Designing a minibinder against a deazaflavin-dependent oxidoreductase

The target is an actinomycete deazaflavin-dependent oxidoreductase of the nitroreductase family.

Target sequence: MTSEADWREMAARAIEDIRAAPVQPYREGVPARRVVRVDGRRTGRPRPFGINVTRVGGRLYLCSSIRRRDWVRNLLAAGRCTIERDGPDGTDTDYSAVLVEGTEAAEVLATYLPQAGFEDPELPFAVDASIAEIAPHTTTTAVFRLAPR

Its site spans the N-terminal helix, a second short helix and the nearby strands and loops, and mixes many arginines with aromatic and aliphatic side chains.

The starting minibinder has 93 residues: MMILKFPSNAGPSEGFSGEAIITTKKGTEKTYPVEVLDSVELPHNKYLLQIRIENKSYFVLAEATPIEETEKELVYKAKILDKTEDFEKFLED

Here is the predicted structure of the unmutated complex.
Amino acid sequence: MTSEADWREMAARAIEDIRAAPVQPYREGVPARRVVRVDGRRTGRPRPFGINVTRVGGRLYLCSSIRRRDWVRNLLAAGRCTIERDGPDGTDTDYSAVLVEGTEAAEVLATYLPQAGFEDPELPFAVDASIAEIAPHTTTTAVFRLAPR
Amino acid sequence: MMILKFPSNAGPSEGFSGEAIITTKKGTEKTYPVEVLDSVELPHNKYLLQIRIENKSYFVLAEATPIEETEKELVYKAKILDKTEDFEKFLED
């Protein structure tokens, strides 16, 4: 695993593994793995990535422990994304995406983080932190509330 | 080992430019303009980047968490994946 071709194939396989799996239905508080596409903020090209989509209080959210992550910046700029196979008969669904903060963001992060398998040592709170411990750090994280378009 | 620096409003994203800092075998740090040709988010908090330095492209694995973030810069720890003869030239003093 030392060649350019090897690394490109590994990146493509990460997406293709999600695409090949049965679509996991959304369940309250249980992350569901999806391929999401967001336009690149400079190029305008759709950029797919694998991510857990989390349902909290009947609403769908995308989360990042790090606000400066590239897909987060693209989503902030675009205000919209597409989730593959999220619609009727396996069609793709377009969503608007709004950054949320405060208690709503903290509640979603408290649900999401224990299940995310975090590897970021710079997270300013434990993955099992309380809502009160998370809430002061919502400016360094990102939670987007999704709504069907 | 390689350090990648980008302006805070850019980051390691397709179409953006920054700097690569490469340490030679004798420990000298040399800085080169770099352009990101492609960026793919991987599991385990990594980016796979295709970058261009001096008209040649390279694949780099970067930690997605910057090791430094200021109002002006994002700084990333990275590792070249393809140690070609072309890349070895950067390691010579």

All structures and binding outcomes here are computed predictions, not measurements. Each variant is made from, and compared with, the best design so far, called the template. Swaps always refer to the binder. The first template is the starting design, which has no reliable modelled pose.

(1) The loop swaps Asn9Asp and Asn45Leu greatly improve predicted binding, and both enter the template. A defined complex emerges. Binder Asp9 forms a salt bridge with target Arg42 and a backbone hydrogen bond to target Arg41, while binder Leu45 rests on target Ile66 and Arg69. A carboxylate complements arginine's charge and leucine suits a nonpolar surface, so either swap may contribute.

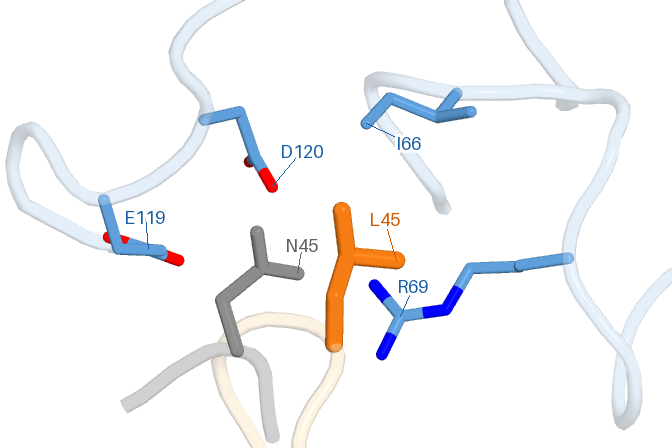
Asn45Leu beside target Ile66, Arg69, Glu119 and Asp120, with the old side chain gray, the new one orange and the target's residues blue. Each close-up shows one of several predicted models, with close polar atoms joined by dashes; the text follows the consensus of the predictions, so the two can differ.

(2) Leu74Ile in a strand, with Asp82Asn and Thr84His in a loop, gives a better predicted binder and the next template. Position 74 withdraws from target Arg73, position 82 loses its hydrogen bond to target Met1, and position 84 shifts from target Ser3 to Thr2. Elsewhere, the backbones of binder Ser8 and Ala10 gain hydrogen bonds to target Arg73. These may outweigh the losses, which include binder Glu69's salt bridge to that arginine.

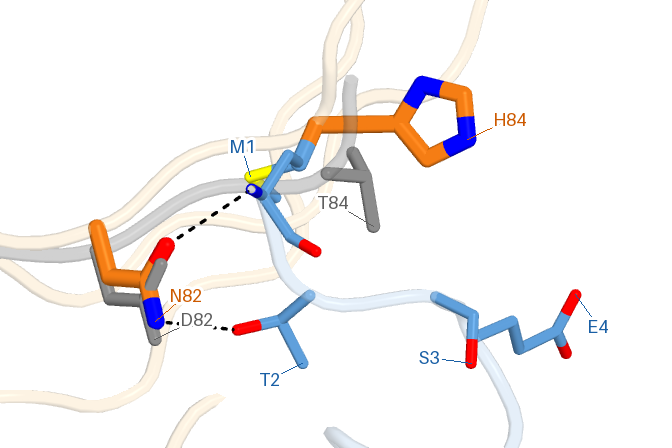
Thr84His and Asp82Asn near target Met1, Thr2, Ser3 and Glu4.

(3) With Val40Leu in a strand and His84Asp in a loop, predicted binding is sharply reduced, and the template stands. No dependable pose remains. Binder Val40 had lain against target Ala11, and binder His84 against target Thr2. Leucine may fit the helix face poorly, or aspartate may be repelled by the target's nearby Glu4.

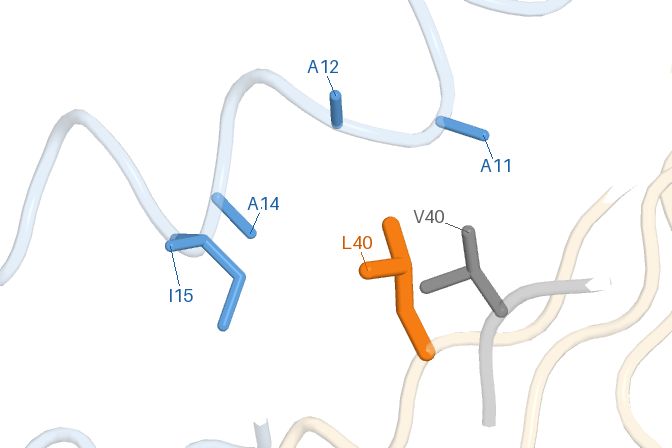
Val40Leu facing target Ala11, Ala12, Ala14 and Ile15.

(4) The loop swaps Ala10Asp, His44Asp and Leu45Asn make a much poorer predicted binder and are dropped. The pose shifts: binder Asp10 hydrogen-bonds to the target's Arg41–Thr43 loop, but binder Asp9 loses its salt bridge. Position 44 leaves target Phe118, and position 45 gives up target Ile66 while gaining a hydrogen bond to Trp71. The new polar contacts apparently cannot repay the lost packing and ion pair.

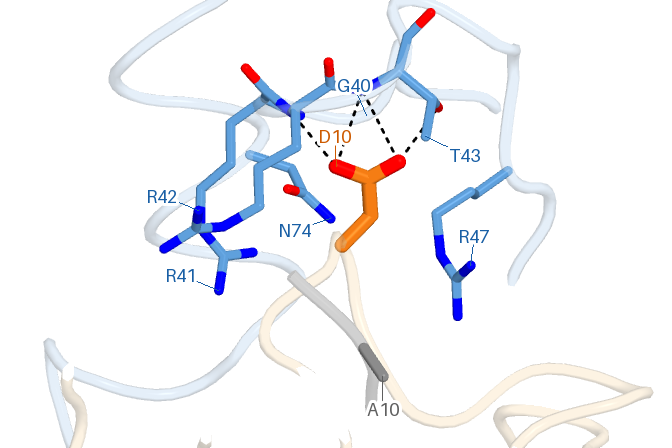
Ala10Asp among target Gly40, Arg41, Arg42, Thr43, Arg47 and Asn74, with the old binder laid onto the new pose.

(5) Glu14Lys in a loop and Leu49Phe in a strand reduce predicted binding steeply, and neither is kept. The model finds no settled placement. In the template, binder Glu14 hydrogen-bonds to the backbone of target Arg41, Arg42 and Thr43 and to the Thr43 side chain, and pairs with target Arg47. Lysine cannot accept these bonds and brings the opposite charge, making it the likelier cause. Binder Leu49 bonds to target Trp7 through its backbone, which a bulkier side chain could also disturb.

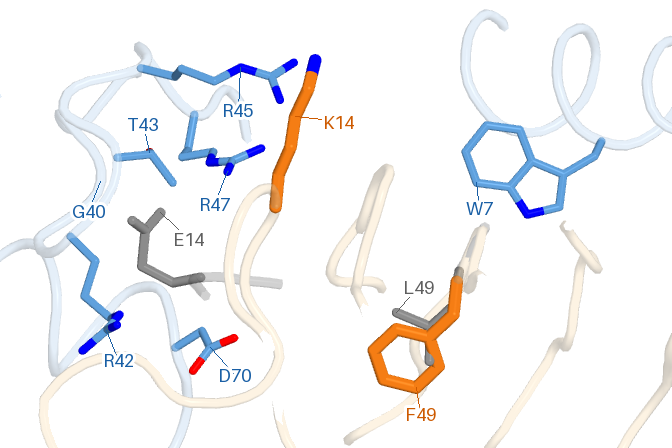
Glu14Lys and Leu49Phe laid onto the template's pose, near target Trp7, Arg42, Thr43 and Arg47.

(6) Combining the loop swaps His44Phe and Leu45Ile with the helix swap Glu85Gln yields a far poorer predicted binder, which is discarded. Its pose is uncertain. Binder His44 had touched target Phe118, and binder Leu45 target Ile66 and Arg69, while position 85 had no steady contact. Both loop replacements are hydrophobic, which suggests that shape matters here as well as nonpolar character.

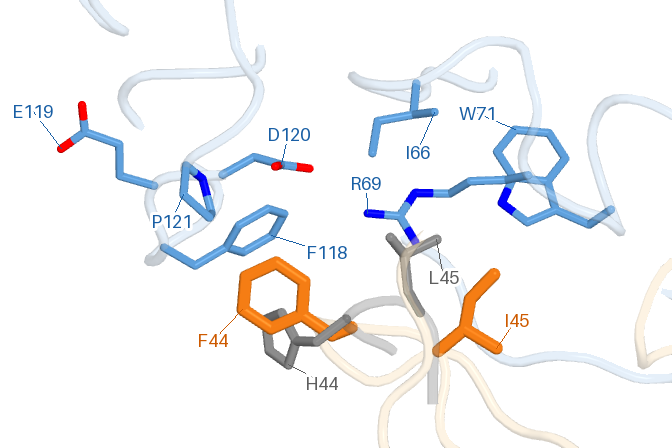
His44Phe and Leu45Ile near target Ile66, Arg69, Trp71 and Phe118.

(7) For the strand swaps Leu37Met, Gln50Phe and Phe59Ser, predicted binding is much reduced, so the template is retained. Position 37 stays off the interface, and position 50 loses its light touch on target Trp7 and Arg8. Binder Phe59 had covered target Glu4 and Trp7; serine instead hydrogen-bonds to Glu4 and meets Arg8. Binder Asp38 and Leu49 also lose target Trp7. Binder Leu61 picks it up, but probably cannot replace the aromatic ring.

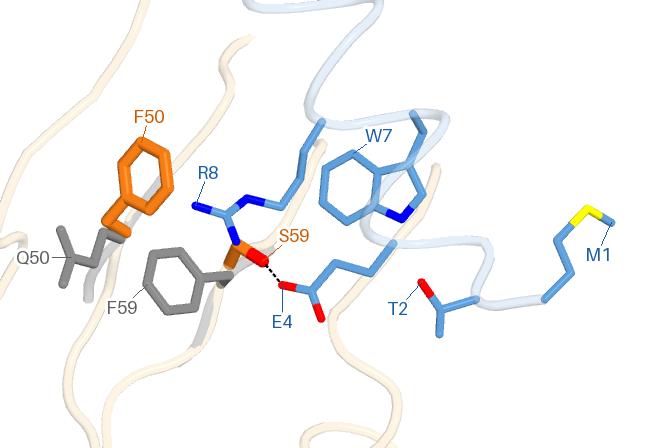
Phe59Ser and Gln50Phe near target Glu4, Trp7 and Arg8.

(8) The loop swaps Phe16Tyr and Lys83Asp, with Thr65Asn in a strand, improve predicted binding and are carried forward. Binder Tyr16 lies on target Thr43 as phenylalanine did, position 65 makes no steady contact, and position 83 only grazes the target's N-terminus. Binder Glu41 gains a hydrogen bond to the backbone of target Asp70, while two contacts elsewhere lapse. The local changes do not clearly explain the gain, though added negative charge may suit this basic site.

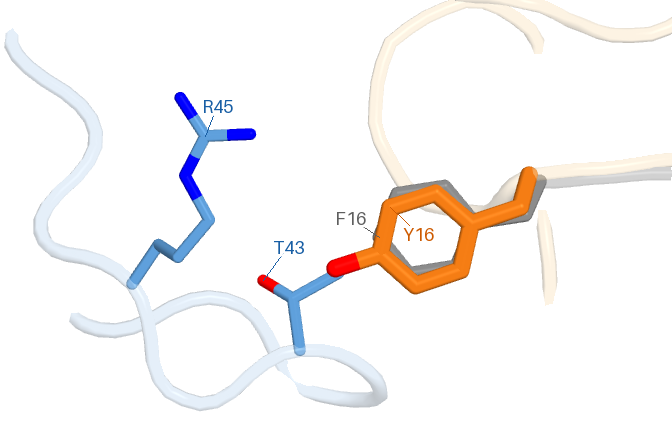
Phe16Tyr beside target Thr43 and Arg45.

(9) Asp9Thr and Glu14Lys in a loop, plus Glu41Lys in a strand, produce a much poorer predicted binder and are set aside. No reliable pose survives. The three binder acids had paired with target Arg42, Arg47 and Arg69 respectively, and binder Glu41 also hydrogen-bonded to the backbone of target Asp70 and Trp71. Removing all three and adding two lysines probably turns attraction into repulsion.

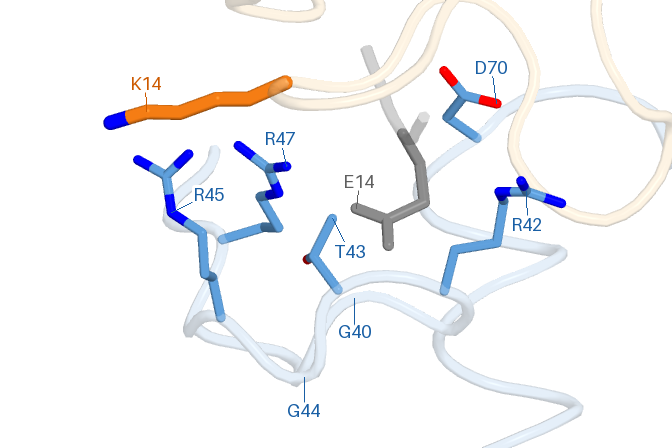
Glu14Lys laid onto the template's pose, near target Arg42, Thr43, Arg47 and Asp70.

(10) When the strand swaps Glu41Lys and Leu48Gly are paired, predicted binding is heavily reduced, and the template stays. The complex is no longer well defined. Lysine might relieve binder Glu41's closeness to the like-charged target Asp70, but it forfeits the salt bridge to target Arg69. Glycine removes the side chain that nestled against target Trp7, Met10 and Ala11. Either loss could be responsible.

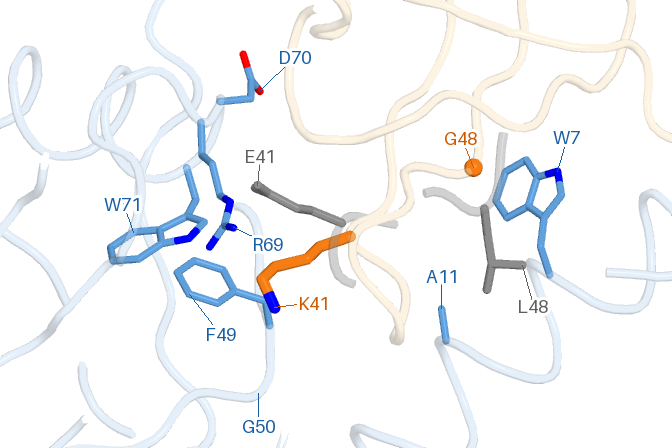
Glu41Lys and Leu48Gly near target Trp7, Ala11, Arg69, Asp70 and Trp71.

(11) The loop swaps Ser8Gly and His44Gly give a poorer predicted binder and are not adopted. Position 8 keeps its backbone hydrogen bond to target Arg73, which needs no side chain. Position 44 loses target Phe118 and merely brushes Arg69. The missing ring contact is a plausible cause, although two glycines may also loosen the loops.

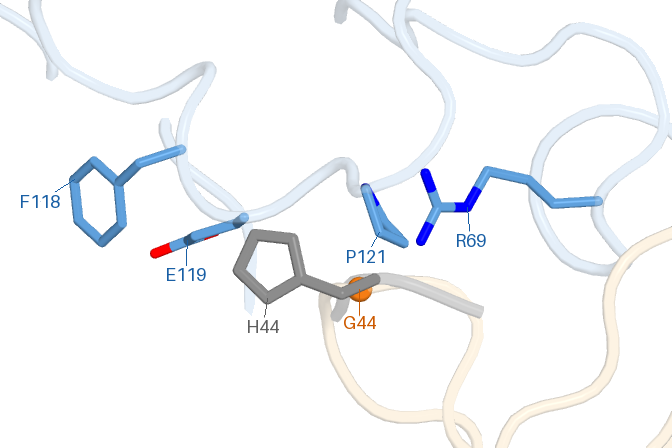
His44Gly near target Arg69, Phe118, Glu119 and Pro121.

(12) With Val34Ile and Val40Ile in a strand and Asp83Pro in a loop, predicted binding is improved, and this variant becomes the template. Positions 34 and 83 make no steady contact. Binder Ile40 lightly touches target Ala11, Ala14 and Ile15, where valine sat on Ala11 alone. Binder Glu69 gains a salt bridge to target Arg68, and binder His84 meets target Ser3. The benefit may therefore be indirect. Isoleucine retains valine's β-branch, unlike the leucine of variant 3, but neither was tested alone.

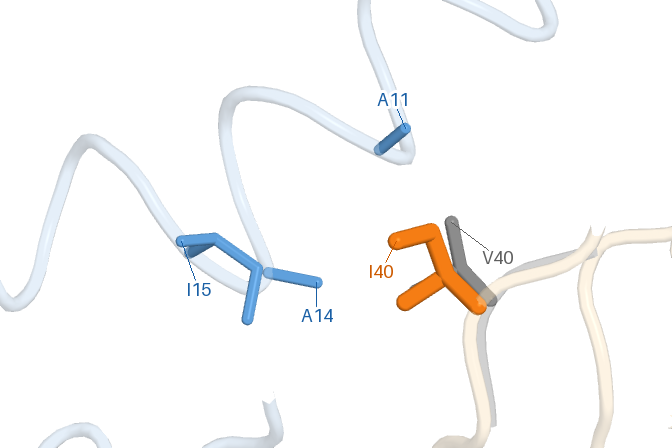
Val40Ile facing target Ala11, Ala14 and Ile15.

(13) The strand swaps Glu41Lys, Leu42Asn and Gln50Tyr greatly reduce predicted binding and are left behind. The model cannot place the binder with confidence. Binder Leu42 had bonded to target Arg69 through its backbone, and binder Gln50 only skimmed target Trp7. Charge reversal at binder position 41, again next to that arginine, is the recurring suspect.

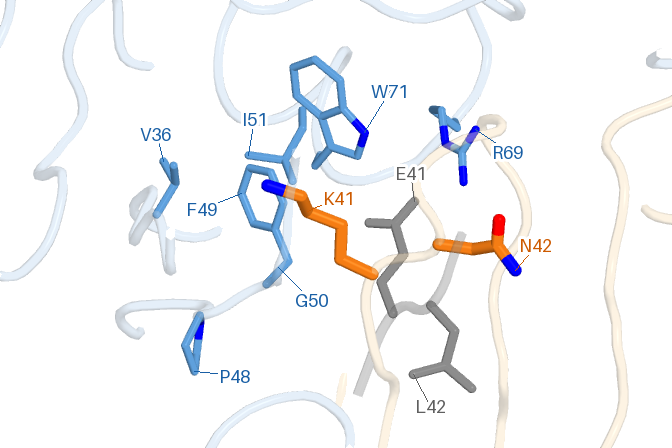
Glu41Lys and Leu42Asn laid onto the template's pose, near target Phe49, Arg69 and Trp71.

(14) Glu14Trp in a loop, with Glu41Arg and Pro66Tyr in strands, makes a far poorer predicted binder, leaving the template in place. There is no trustworthy pose. Tryptophan cannot reproduce binder Glu14's bonds to the target's Arg41–Thr43 loop, and arginine at position 41 would face target Arg69 with like charge. Binder Pro66, which lay against target Arg68, is also replaced by a much larger ring.

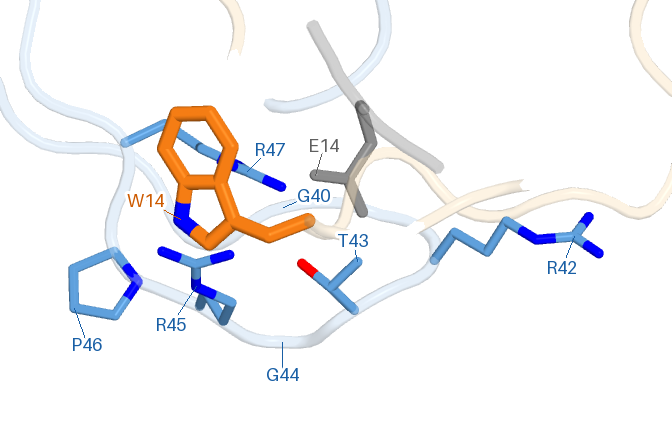
Glu14Trp laid onto the template's pose, near target Arg42, Thr43 and Arg47.

(15) After the loop swaps Ala10Leu and Glu14Lys, predicted binding is severely reduced, and both are rejected. The binder has no clear position. Binder Ala10 had made backbone hydrogen bonds to target Arg41 and Arg73, an approach that leucine might crowd. Lysine again removes the carboxylate held by the target's loop and Arg47.

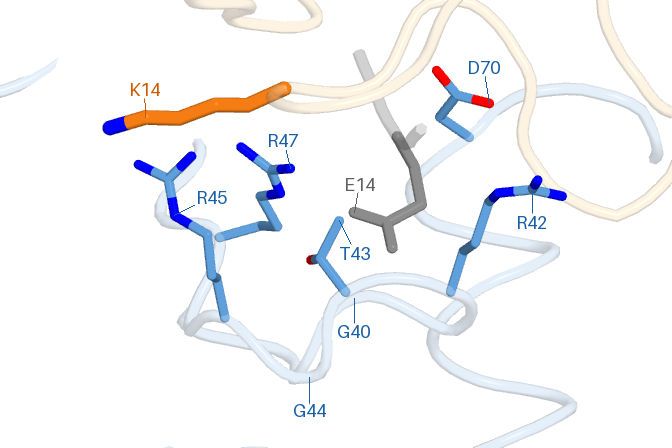
Glu14Lys laid onto the template's pose, near target Gly40, Arg42, Thr43 and Arg47.

(16) The loop swaps Asp9Thr and Leu45Ala, with Leu42Lys in a strand, give a much poorer predicted binder and are not retained. Again no firm pose is found. Threonine cannot form a salt bridge with target Arg42, alanine offers little surface to target Ile66, and lysine adds positive charge near target Arg69. Both features introduced in variant 1 are thus removed.

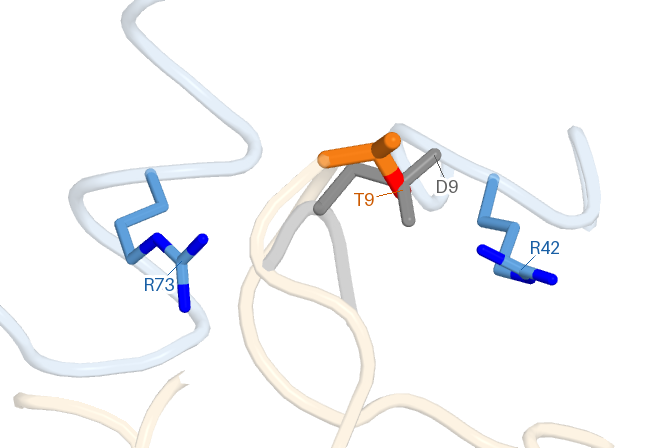
Asp9Thr laid onto the template's pose, near target Arg42 and Arg73.

The best design is variant 12, a far better predicted binder than the start, with a confidently modelled interface.

Final sequence: MMILKFPSDAGPSEGYSGEAIITTKKGTEKTYPIEVLDSIELPHLKYLLQIRIENKSYFVLAEANPIEETEKEIVYKAKILNPHEDFEKFLED

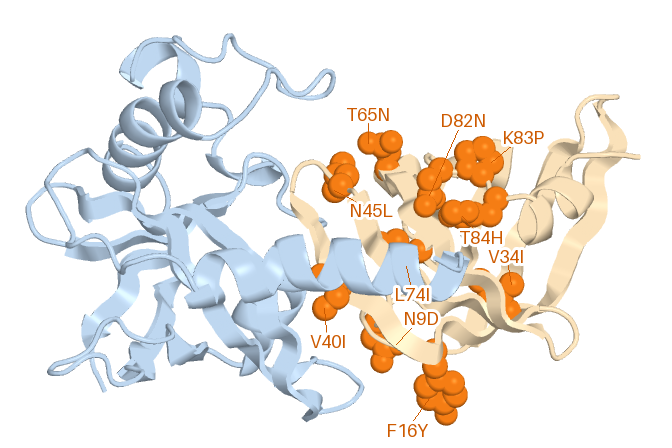
The final complex, with the target pale blue, the binder pale orange and side chains that differ from the start as orange spheres.

The predictions favor acidic side chains facing the target's arginines: binder Asp9 at Arg42, Glu14 at Arg47, Glu41 at Arg69 and Glu69 at Arg68. Binder Glu14 and Glu41 also accept hydrogen bonds from the target's backbone, and a small residue at binder position 10 appears to suit the close approach to target Arg41 and Arg73.

They also favor well-fitted packing: binder Leu45 on target Ile66, a histidine ring at position 44 on target Phe118, and binder Leu48, Phe59 and Leu61 over target Trp7 and Met10, with a β-branched residue at binder position 40 alongside.

The changes to avoid are positive charge at binder positions 14 and 41, loss of the acid at 9, and small or polar replacements at 45, 48 and 59. Because every variant combines swaps, these single-position preferences remain inferences.